Reshaping an antibody against 7,8-dihydroneopterin aldolase

Our target was 7,8-dihydroneopterin aldolase from Nitriliruptoria: MGAGDRIELVGLRAYGRHGVQPEEHTRGQPFVVDVTLSVDLRGAGASDALRDTVDYGALADRVRAAITDTRFDLIEALAEHVAGLALDEPRVEEASVRVAKPHAPVPADVGEVAVSVTRSRESAS

Our starting binder was an antibody Fv: VH: QVQLVESGGGVVQPGRSLRLSCASSGFTVRNFDIHWVRQPPGKGLEWVAFIMGGYGDKYYSDSVKGRFTISRDNSKNTVYLQMNSLRAEDTALYYCARAIEEYSYDNYLAYWGQGTLVTVSS VL: EIVLTQSPSSLSASVQDRVTITCRASQVINKVLAWFQQKPGKAPKLLIYAANTLQSGVPSRFRGSGSGTDFTLTISSLQPEDFATYYCQQVLYVPFTFGGGTKVDIK

In silico complex, binder last:
Amino acid sequence: MGAGDRIELVGLRAYGRHGVQPEEHTRGQPFVVDVTLSVDLRGAGASDALRDTVDYGALADRVRAAITDTRFDLIEALAEHVAGLALDEPRVEEASVRVAKPHAPVPADVGEVAVSVTRSRESAS
Amino acid sequence: QVQLVESGGGVVQPGRSLRLSCASSGFTVRNFDIHWVRQPPGKGLEWVAFIMGGYGDKYYSDSVKGRFTISRDNSKNTVYLQMNSLRAEDTALYYCARAIEEYSYDNYLAYWGQGTLVTVSS
Amino acid sequence: EIVLTQSPSSLSASVQDRVTITCRASQVINKVLAWFQQKPGKAPKLLIYAANTLQSGVPSRFRGSGSGTDFTLTISSLQPEDFATYYCQQVLYVPFTFGGGTKVDIK
Repeated sequence: MGAGDRIELVGLRAYGRHGVQPEEHTRGQPFVVDVTLSVDLRGAGASDALRDTVDYGALADRVRAAITDTRFDLIEALAEHVAGLALDEPRVEEASVRVAKPHAPVPADVGEVAVSVTRSRESAS
Repeated sequence: QVQLVESGGGVVQPGRSLRLSCASSGFTVRNFDIHWVRQPPGKGLEWVAFIMGGYGDKYYSDSVKGRFTISRDNSKNTVYLQMNSLRAEDTALYYCARAIEEYSYDNYLAYWGQGTLVTVSS
Repeated sequence: EIVLTQSPSSLSASVQDRVTITCRASQVINKVLAWFQQKPGKAPKLLIYAANTLQSGVPSRFRGSGSGTDFTLTISSLQPEDFATYYCQQVLYVPFTFGGGTKVDIK
């Protein structure tokens, strides 16, 4: 296995309705998602074949759609959902997901609220 | 350097269509959120629509939803506003505007064009 | 939709006066508010974003303050070039609504 090999989808931005406040359920606000995939890249690097890697364009589209088309009270739940999408890719051994809410309705001293989760194929159930 | 130039305004009858262009230079239009904002003569500013940088998700005010379509041609560095089923209340000076930073979640409108006038009258 | 109510709708002032304009949001918008200046026949110009951050190239006599629902634009010593109409805009929730404007005229 390529120790430390990863694919990174950074700064996936979309408007969503996640949050516990009633106004968050009906109005769109921005969310930013980062996904890091632990994947052995040596095969794809040697073969130069698309079939040997993750279709990260398609994954990015699914993550963006998850932000816009689902509704959770907690960004922890959105992060869990996105991790599940990443692990549906057979080559992905581990997925780390960060979900940020840049304009979260929190005290003015906080710039954003974010959660990070890490899930592996063996720990996912 | 950063420049936005609107065109395509004119006088049209109610129920007709018009397409506005926002030709941009000094930045890559795909990387920014681009907005249309209108101002009826002698009145205040009204937000109309925006297209998100990157994936190009589109958002509209309720007053234009279903009639107007925002779009982007990255090869021409240009954003469009297709206005169908025009009404007298759509008469306004139409500005395009760009968000302050690329790939930003903050839609502070730092750069504006000069506007193009749309007049809808019989 | 979030309604922004500006007051006053107009005012008359002299050069070197201190001018205060308010913007009240119908719901909490944290600090996600911008202020614009617009002169006749010209596009709006961004003055302040994030309620209190001065845009590059804007004179320091302009100051923004407030959070939540109540916001203030202050011009500490009015200059001849400051006679204009001022708008607030919230950009937290779509649709990104503007206030109704405050016209600052010479006395």

The site centered on a target strand carrying Arg13 and Tyr15. The heavy chain covered that strand and reached a helix at target Arg64, while the light chain met Tyr15 and the target loops around Gly28 and His103. Residues are numbered sequentially along each chain, not by an antibody scheme. Every structure here, and every gain, loss or tie, was computed rather than measured.

We began with heavy-chain Tyr59→Trp in CDR-H2, where the tyrosine rested against target Tyr15. For binding, the swap was predicted to be beneficial, and it was kept. Tryptophan still met Tyr15 but also reached target Arg17 and Gly28, and light-chain Val94 settled against Gly28 too. The larger ring probably covered surface that tyrosine could not span.

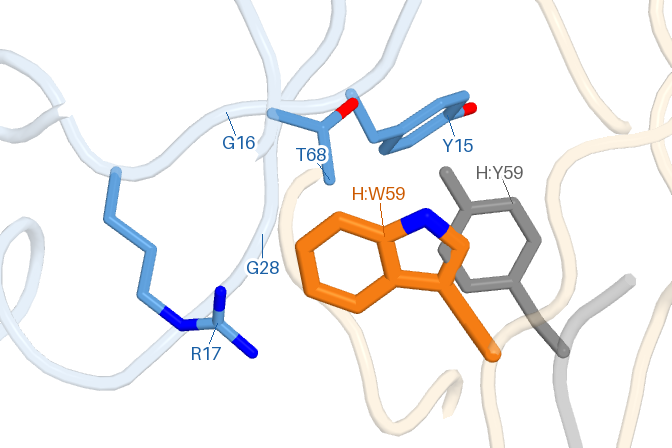
Heavy-chain Tyr59→Trp, with the old side chain gray, the new one orange, and target residues including Tyr15, Arg17 and Gly28 blue. Here and below, any dashes link polar atoms that lie close in one sampled model; the text counts only contacts that most of the models share.

The next candidate was heavy-chain Asn107→Phe in CDR-H3, replacing a hydrogen-bond partner of target Tyr15. Modeling suggested that it greatly loosened binding compared with the best design so far, and it was dropped. No reliable pose emerged, so we can only suppose that a bulky ring, unable to make that bond, fitted poorly there.

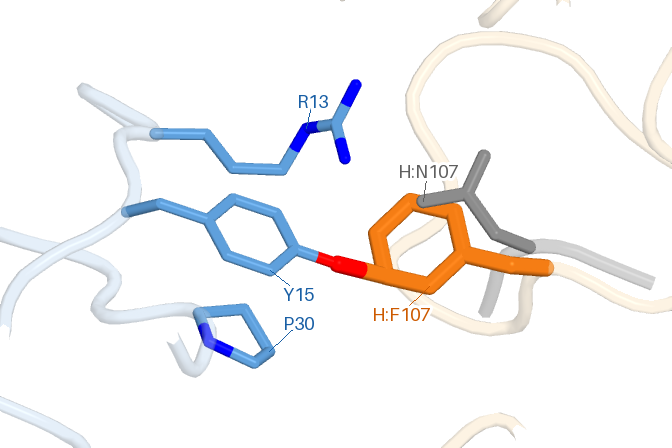
Heavy-chain Asn107→Phe, with target Arg13, Tyr15 and Pro30.

In the same loop, heavy-chain Tyr103→Asn changed a residue that only grazed target Arg13. Predicted association was on par with the best design so far, so tyrosine stayed. Asparagine made equally faint contact, suggesting that the ring contributed little to the interface.

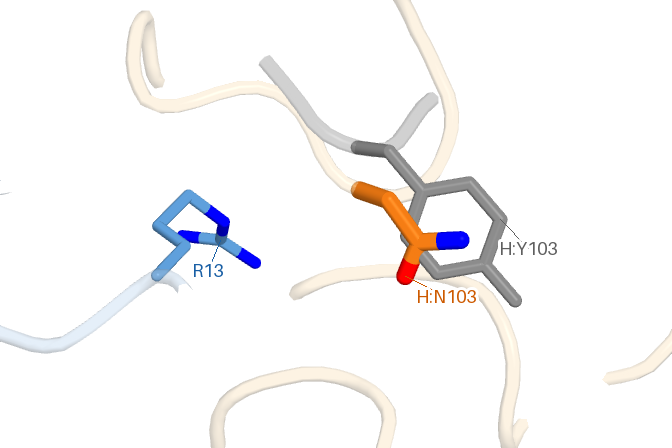
Heavy-chain Tyr103→Asn, with target Arg13.

Heavy-chain Met52→Gly removed a CDR-H2 side chain that lay along target Arg13, Ala14 and Tyr15. Expected binding was about level with the best design so far, and methionine was retained. Glycine held no steady contact, while heavy-chain Tyr55 picked up target Ala65. Perhaps that compensated, or perhaps methionine's contacts were worth less than they appeared.

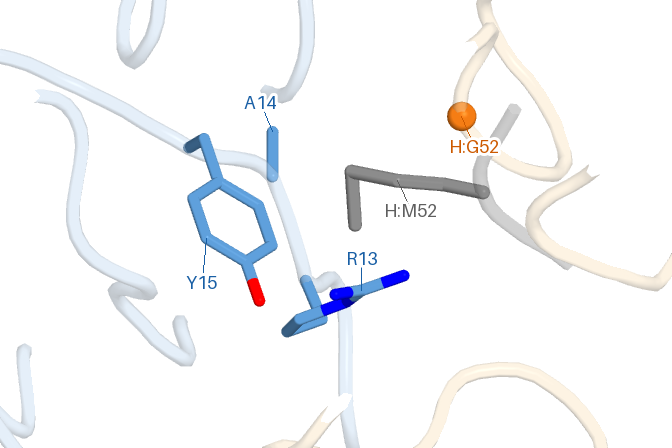
Heavy-chain Met52→Gly, beside target Arg13, Ala14 and Tyr15.

Over in CDR-L3 came light-chain Val94→Glu. Valine touched target Tyr15 and Gly28, and its backbone hydrogen-bonded to that of Gly28. The swap boosted predicted affinity and was carried forward. Glutamate gave up Tyr15 but kept the Gly28 contacts and added a hydrogen bond to that residue's backbone. Target Arg27 left light-chain Tyr93 and formed a salt bridge with heavy-chain Asp62, though near the like charge of heavy-chain Lys65. The backbone of light-chain Glu1 also bonded to target Glu23. The benefit may have come from this whole polar rearrangement.

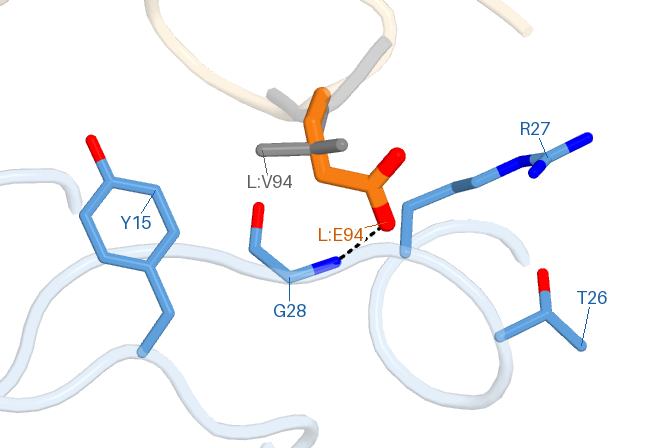
Light-chain Val94→Glu, with target Tyr15, Thr26, Arg27 and Gly28.

Nearby, light-chain Leu92→Phe replaced a residue that leaned on target His103 and hydrogen-bonded to it through its own backbone. Following the swap, the complex was computed to be more stable, and this became the best design so far. Phenylalanine preserved both interactions and reached target Pro105. Aromatic faces sit well against histidine and proline rings, which plausibly explained the gain.

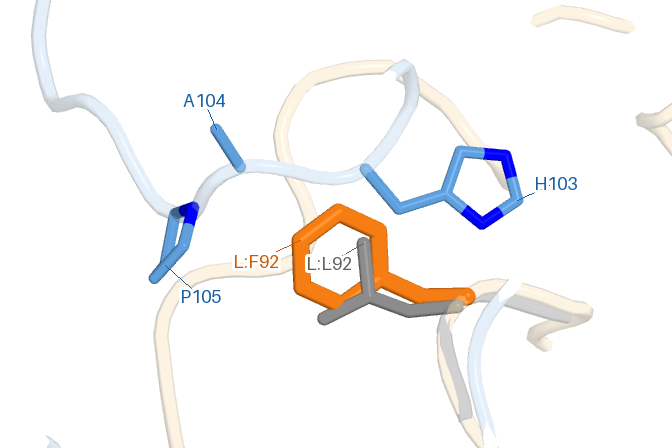
Light-chain Leu92→Phe, with target His103, Ala104 and Pro105.

Light-chain Pro95→Tyr altered a CDR-L3 residue lying against target Arg27. The predicted effect on binding was detrimental, so proline stayed. Tyrosine still touched Arg27, and neighboring residues gained some packing, but light-chain Tyr93 lost a hydrogen bond to target Glu24. Proline's rigidity may have held the loop in a useful shape.

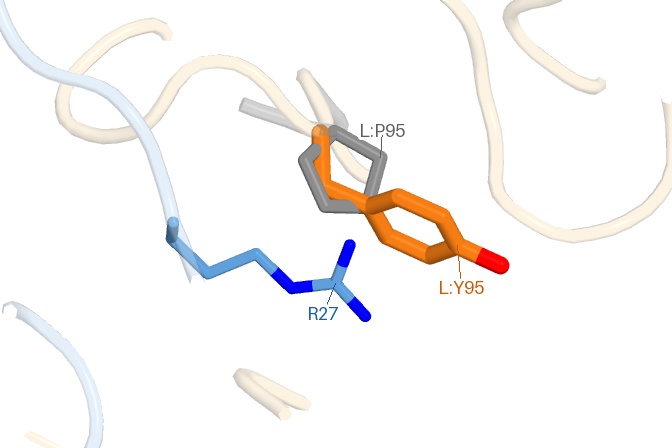
Light-chain Pro95→Tyr, beside target Arg27.

Heavy-chain Trp59→Tyr put the original residue back where tryptophan spanned target Tyr15, Arg17 and Gly28. The modeled complex suggested looser binding than for the best design so far, and tryptophan remained. Tyrosine reached only Tyr15, supporting the idea that the broader ring still mattered after the light-chain changes.

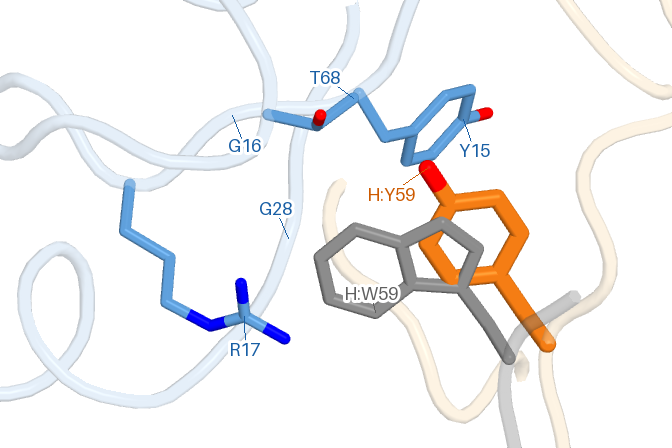
Heavy-chain Trp59→Tyr, with target residues including Tyr15, Arg17 and Gly28.

Another CDR-L3 candidate, light-chain Val91→Asn, changed a side chain that just brushed target His103. Its computed association roughly matched the best design so far, and it was not adopted. Asparagine likewise hardly met His103, so polarity probably mattered little here.

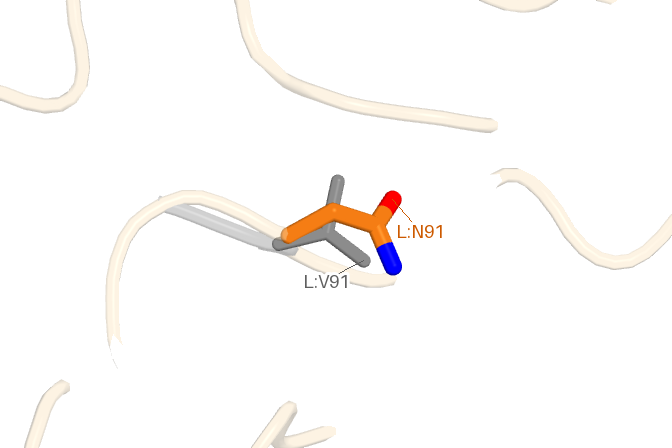
Close-up of light-chain Val91→Asn.

Heavy-chain Asp106→Ser replaced a CDR-H3 residue hydrogen-bonded to target His103. Binding was expected to be much the same, and aspartate stayed. Serine also bonded to His103, suggesting that a small polar partner sufficed without a negative charge.

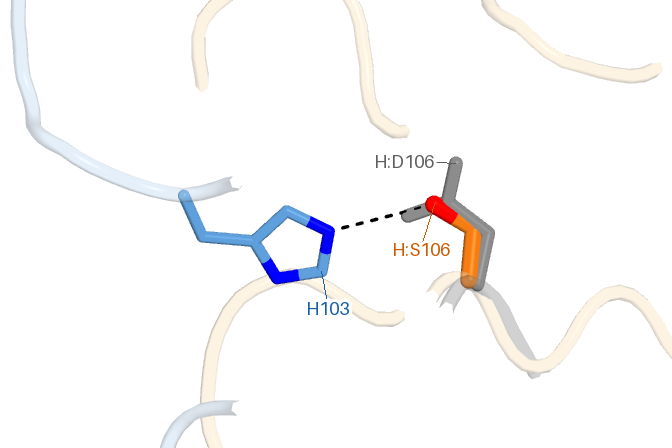
Heavy-chain Asp106→Ser, with target His103.

Heavy-chain Asp57→Glu lengthened a CDR-H2 side chain that had begun in a salt bridge with target Arg64 but by now hydrogen-bonded to target Thr68. The swap left predicted affinity about unchanged and was set aside. Glutamate rested against Thr68 without the bond, apparently an even trade.

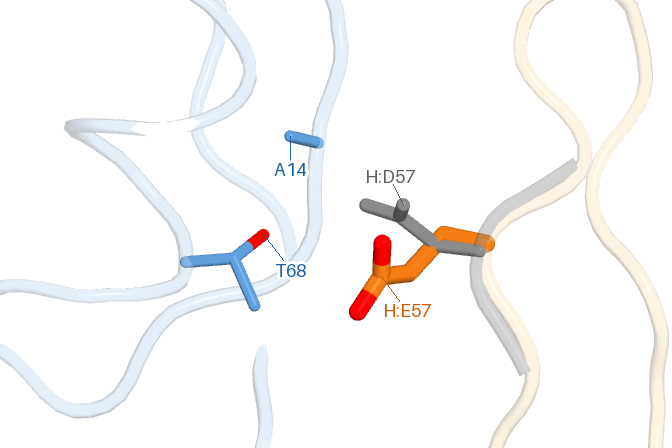
Heavy-chain Asp57→Glu, with target Ala14 and Thr68.

Heavy-chain Phe50→Tyr added a hydroxyl to a CDR-H2 ring pressed against target Tyr15. After this swap, the complex was predicted to be far less stable, and phenylalanine stayed. The binder could not be placed with confidence, leaving no contacts to explain why. One possibility is that the hydroxyl found neither room nor a bonding partner in a snug, nonpolar spot.

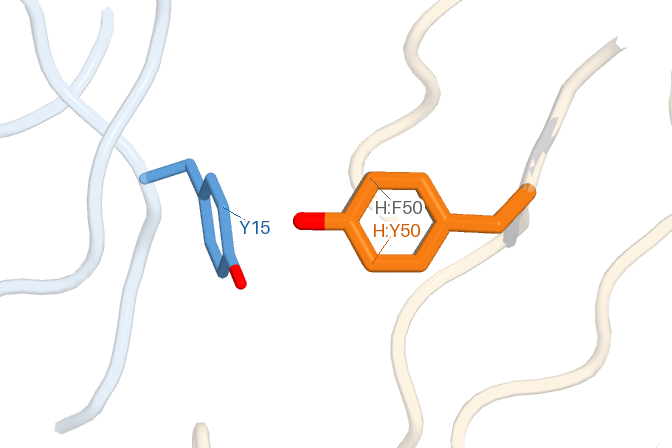
Heavy-chain Phe50→Tyr, laid onto the earlier design's pose, with target Tyr15.

Heavy-chain Tyr55→Phe took a hydroxyl off a CDR-H2 ring that lay against Asp61 and Arg64 on the target helix. For predicted binding, the swap was neutral, and it was not kept. Phenylalanine held on to Arg64 and lost Asp61, so that contact probably added little.

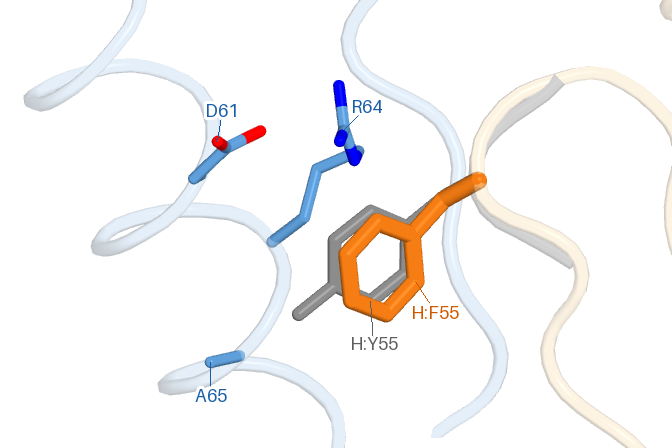
Heavy-chain Tyr55→Phe, with target Asp61, Arg64 and Ala65.

Heavy-chain Ser104→Thr changed a CDR-H3 residue whose backbone hydrogen-bonded to target Arg13. The model suggested essentially no change in binding from the best design so far, which kept its serine. Threonine made the same bond, presumably because an extra methyl group left the backbone undisturbed.

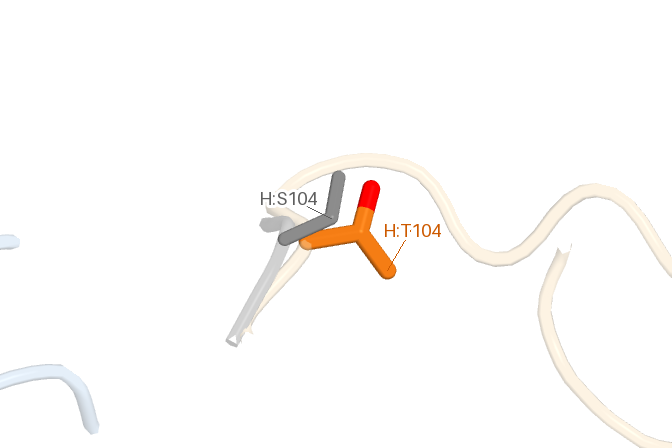
Close-up of heavy-chain Ser104→Thr.

Light-chain Phe92→Gly removed the ring lying against target His103 and Pro105. Predicted association was disfavored relative to the best design so far, so phenylalanine remained. The backbone bond to His103 survived, but the packing vanished, and light-chain Tyr93 lost its contact with target Glu23 and its hydrogen bond to Glu24. Taken with leucine's result, this suggested that side-chain coverage mattered here; glycine may also have slackened the loop.

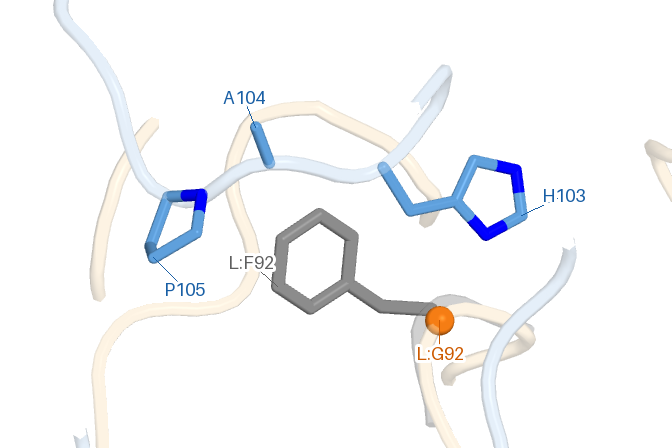
Light-chain Phe92→Gly, with target His103, Ala104 and Pro105.

Heavy-chain Met52→Lys put a charged side chain where methionine ran along target Arg13, Ala14 and Tyr15. Expected binding was weaker than for the best design so far, and the swap was dropped. Lysine touched Ala14 and Tyr15 but not Arg13, which also lost its salt bridge to heavy-chain Asp33 and its bond to the heavy-chain Ser104 backbone. Since glycine had been tolerated, the likely trouble was a positive charge repelling the arginine.

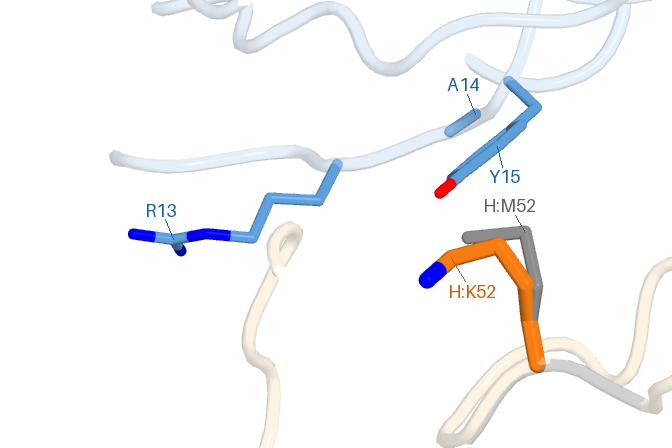
Heavy-chain Met52→Lys, beside target Arg13, Ala14 and Tyr15.

The best design overall combined heavy-chain Tyr59→Trp with light-chain Leu92→Phe/Val94→Glu, and was predicted to bind far better than the start, with a confidently modeled interface. Its sequence was: VH: QVQLVESGGGVVQPGRSLRLSCASSGFTVRNFDIHWVRQPPGKGLEWVAFIMGGYGDKWYSDSVKGRFTISRDNSKNTVYLQMNSLRAEDTALYYCARAIEEYSYDNYLAYWGQGTLVTVSS VL: EIVLTQSPSSLSASVQDRVTITCRASQVINKVLAWFQQKPGKAPKLLIYAANTLQSGVPSRFRGSGSGTDFTLTISSLQPEDFATYYCQQVFYEPFTFGGGTKVDIK

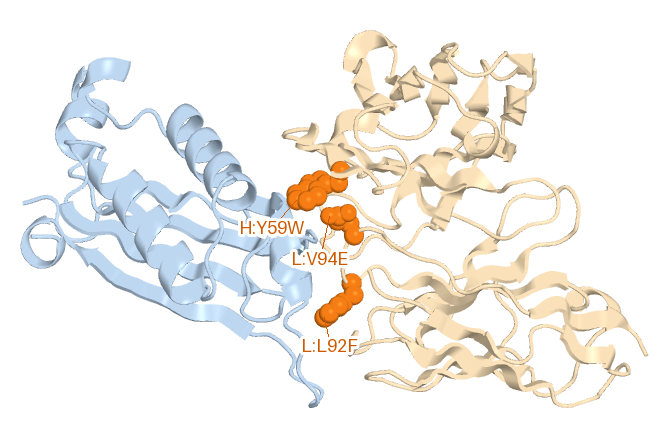
The whole final complex, with the target pale blue, the binder pale orange, and side chains that differ from the start as orange spheres.

So what did this target want? The predictions favored broad aromatic side chains where there was more surface to reach: tryptophan at heavy-chain 59, across target Tyr15, Arg17 and Gly28, and phenylalanine at light-chain 92, against target His103 and Pro105. They favored glutamate at light-chain 94, bonding to the target's Gly28 backbone, with proline next door at 95. Around target Tyr15, they strongly favored keeping the nonpolar ring of heavy-chain Phe50 and the small amide of heavy-chain Asn107.

Heavy-chain positions 55, 57, 103, 104 and 106 and light-chain 91 each tolerated the one alternative tried. What the predictions argued against was a hydroxyl on the ring at heavy-chain 50, a bulky ring at heavy-chain 107, stripping the side chain from light-chain 92, and a positive charge at heavy-chain 52, beside the target's Arg13.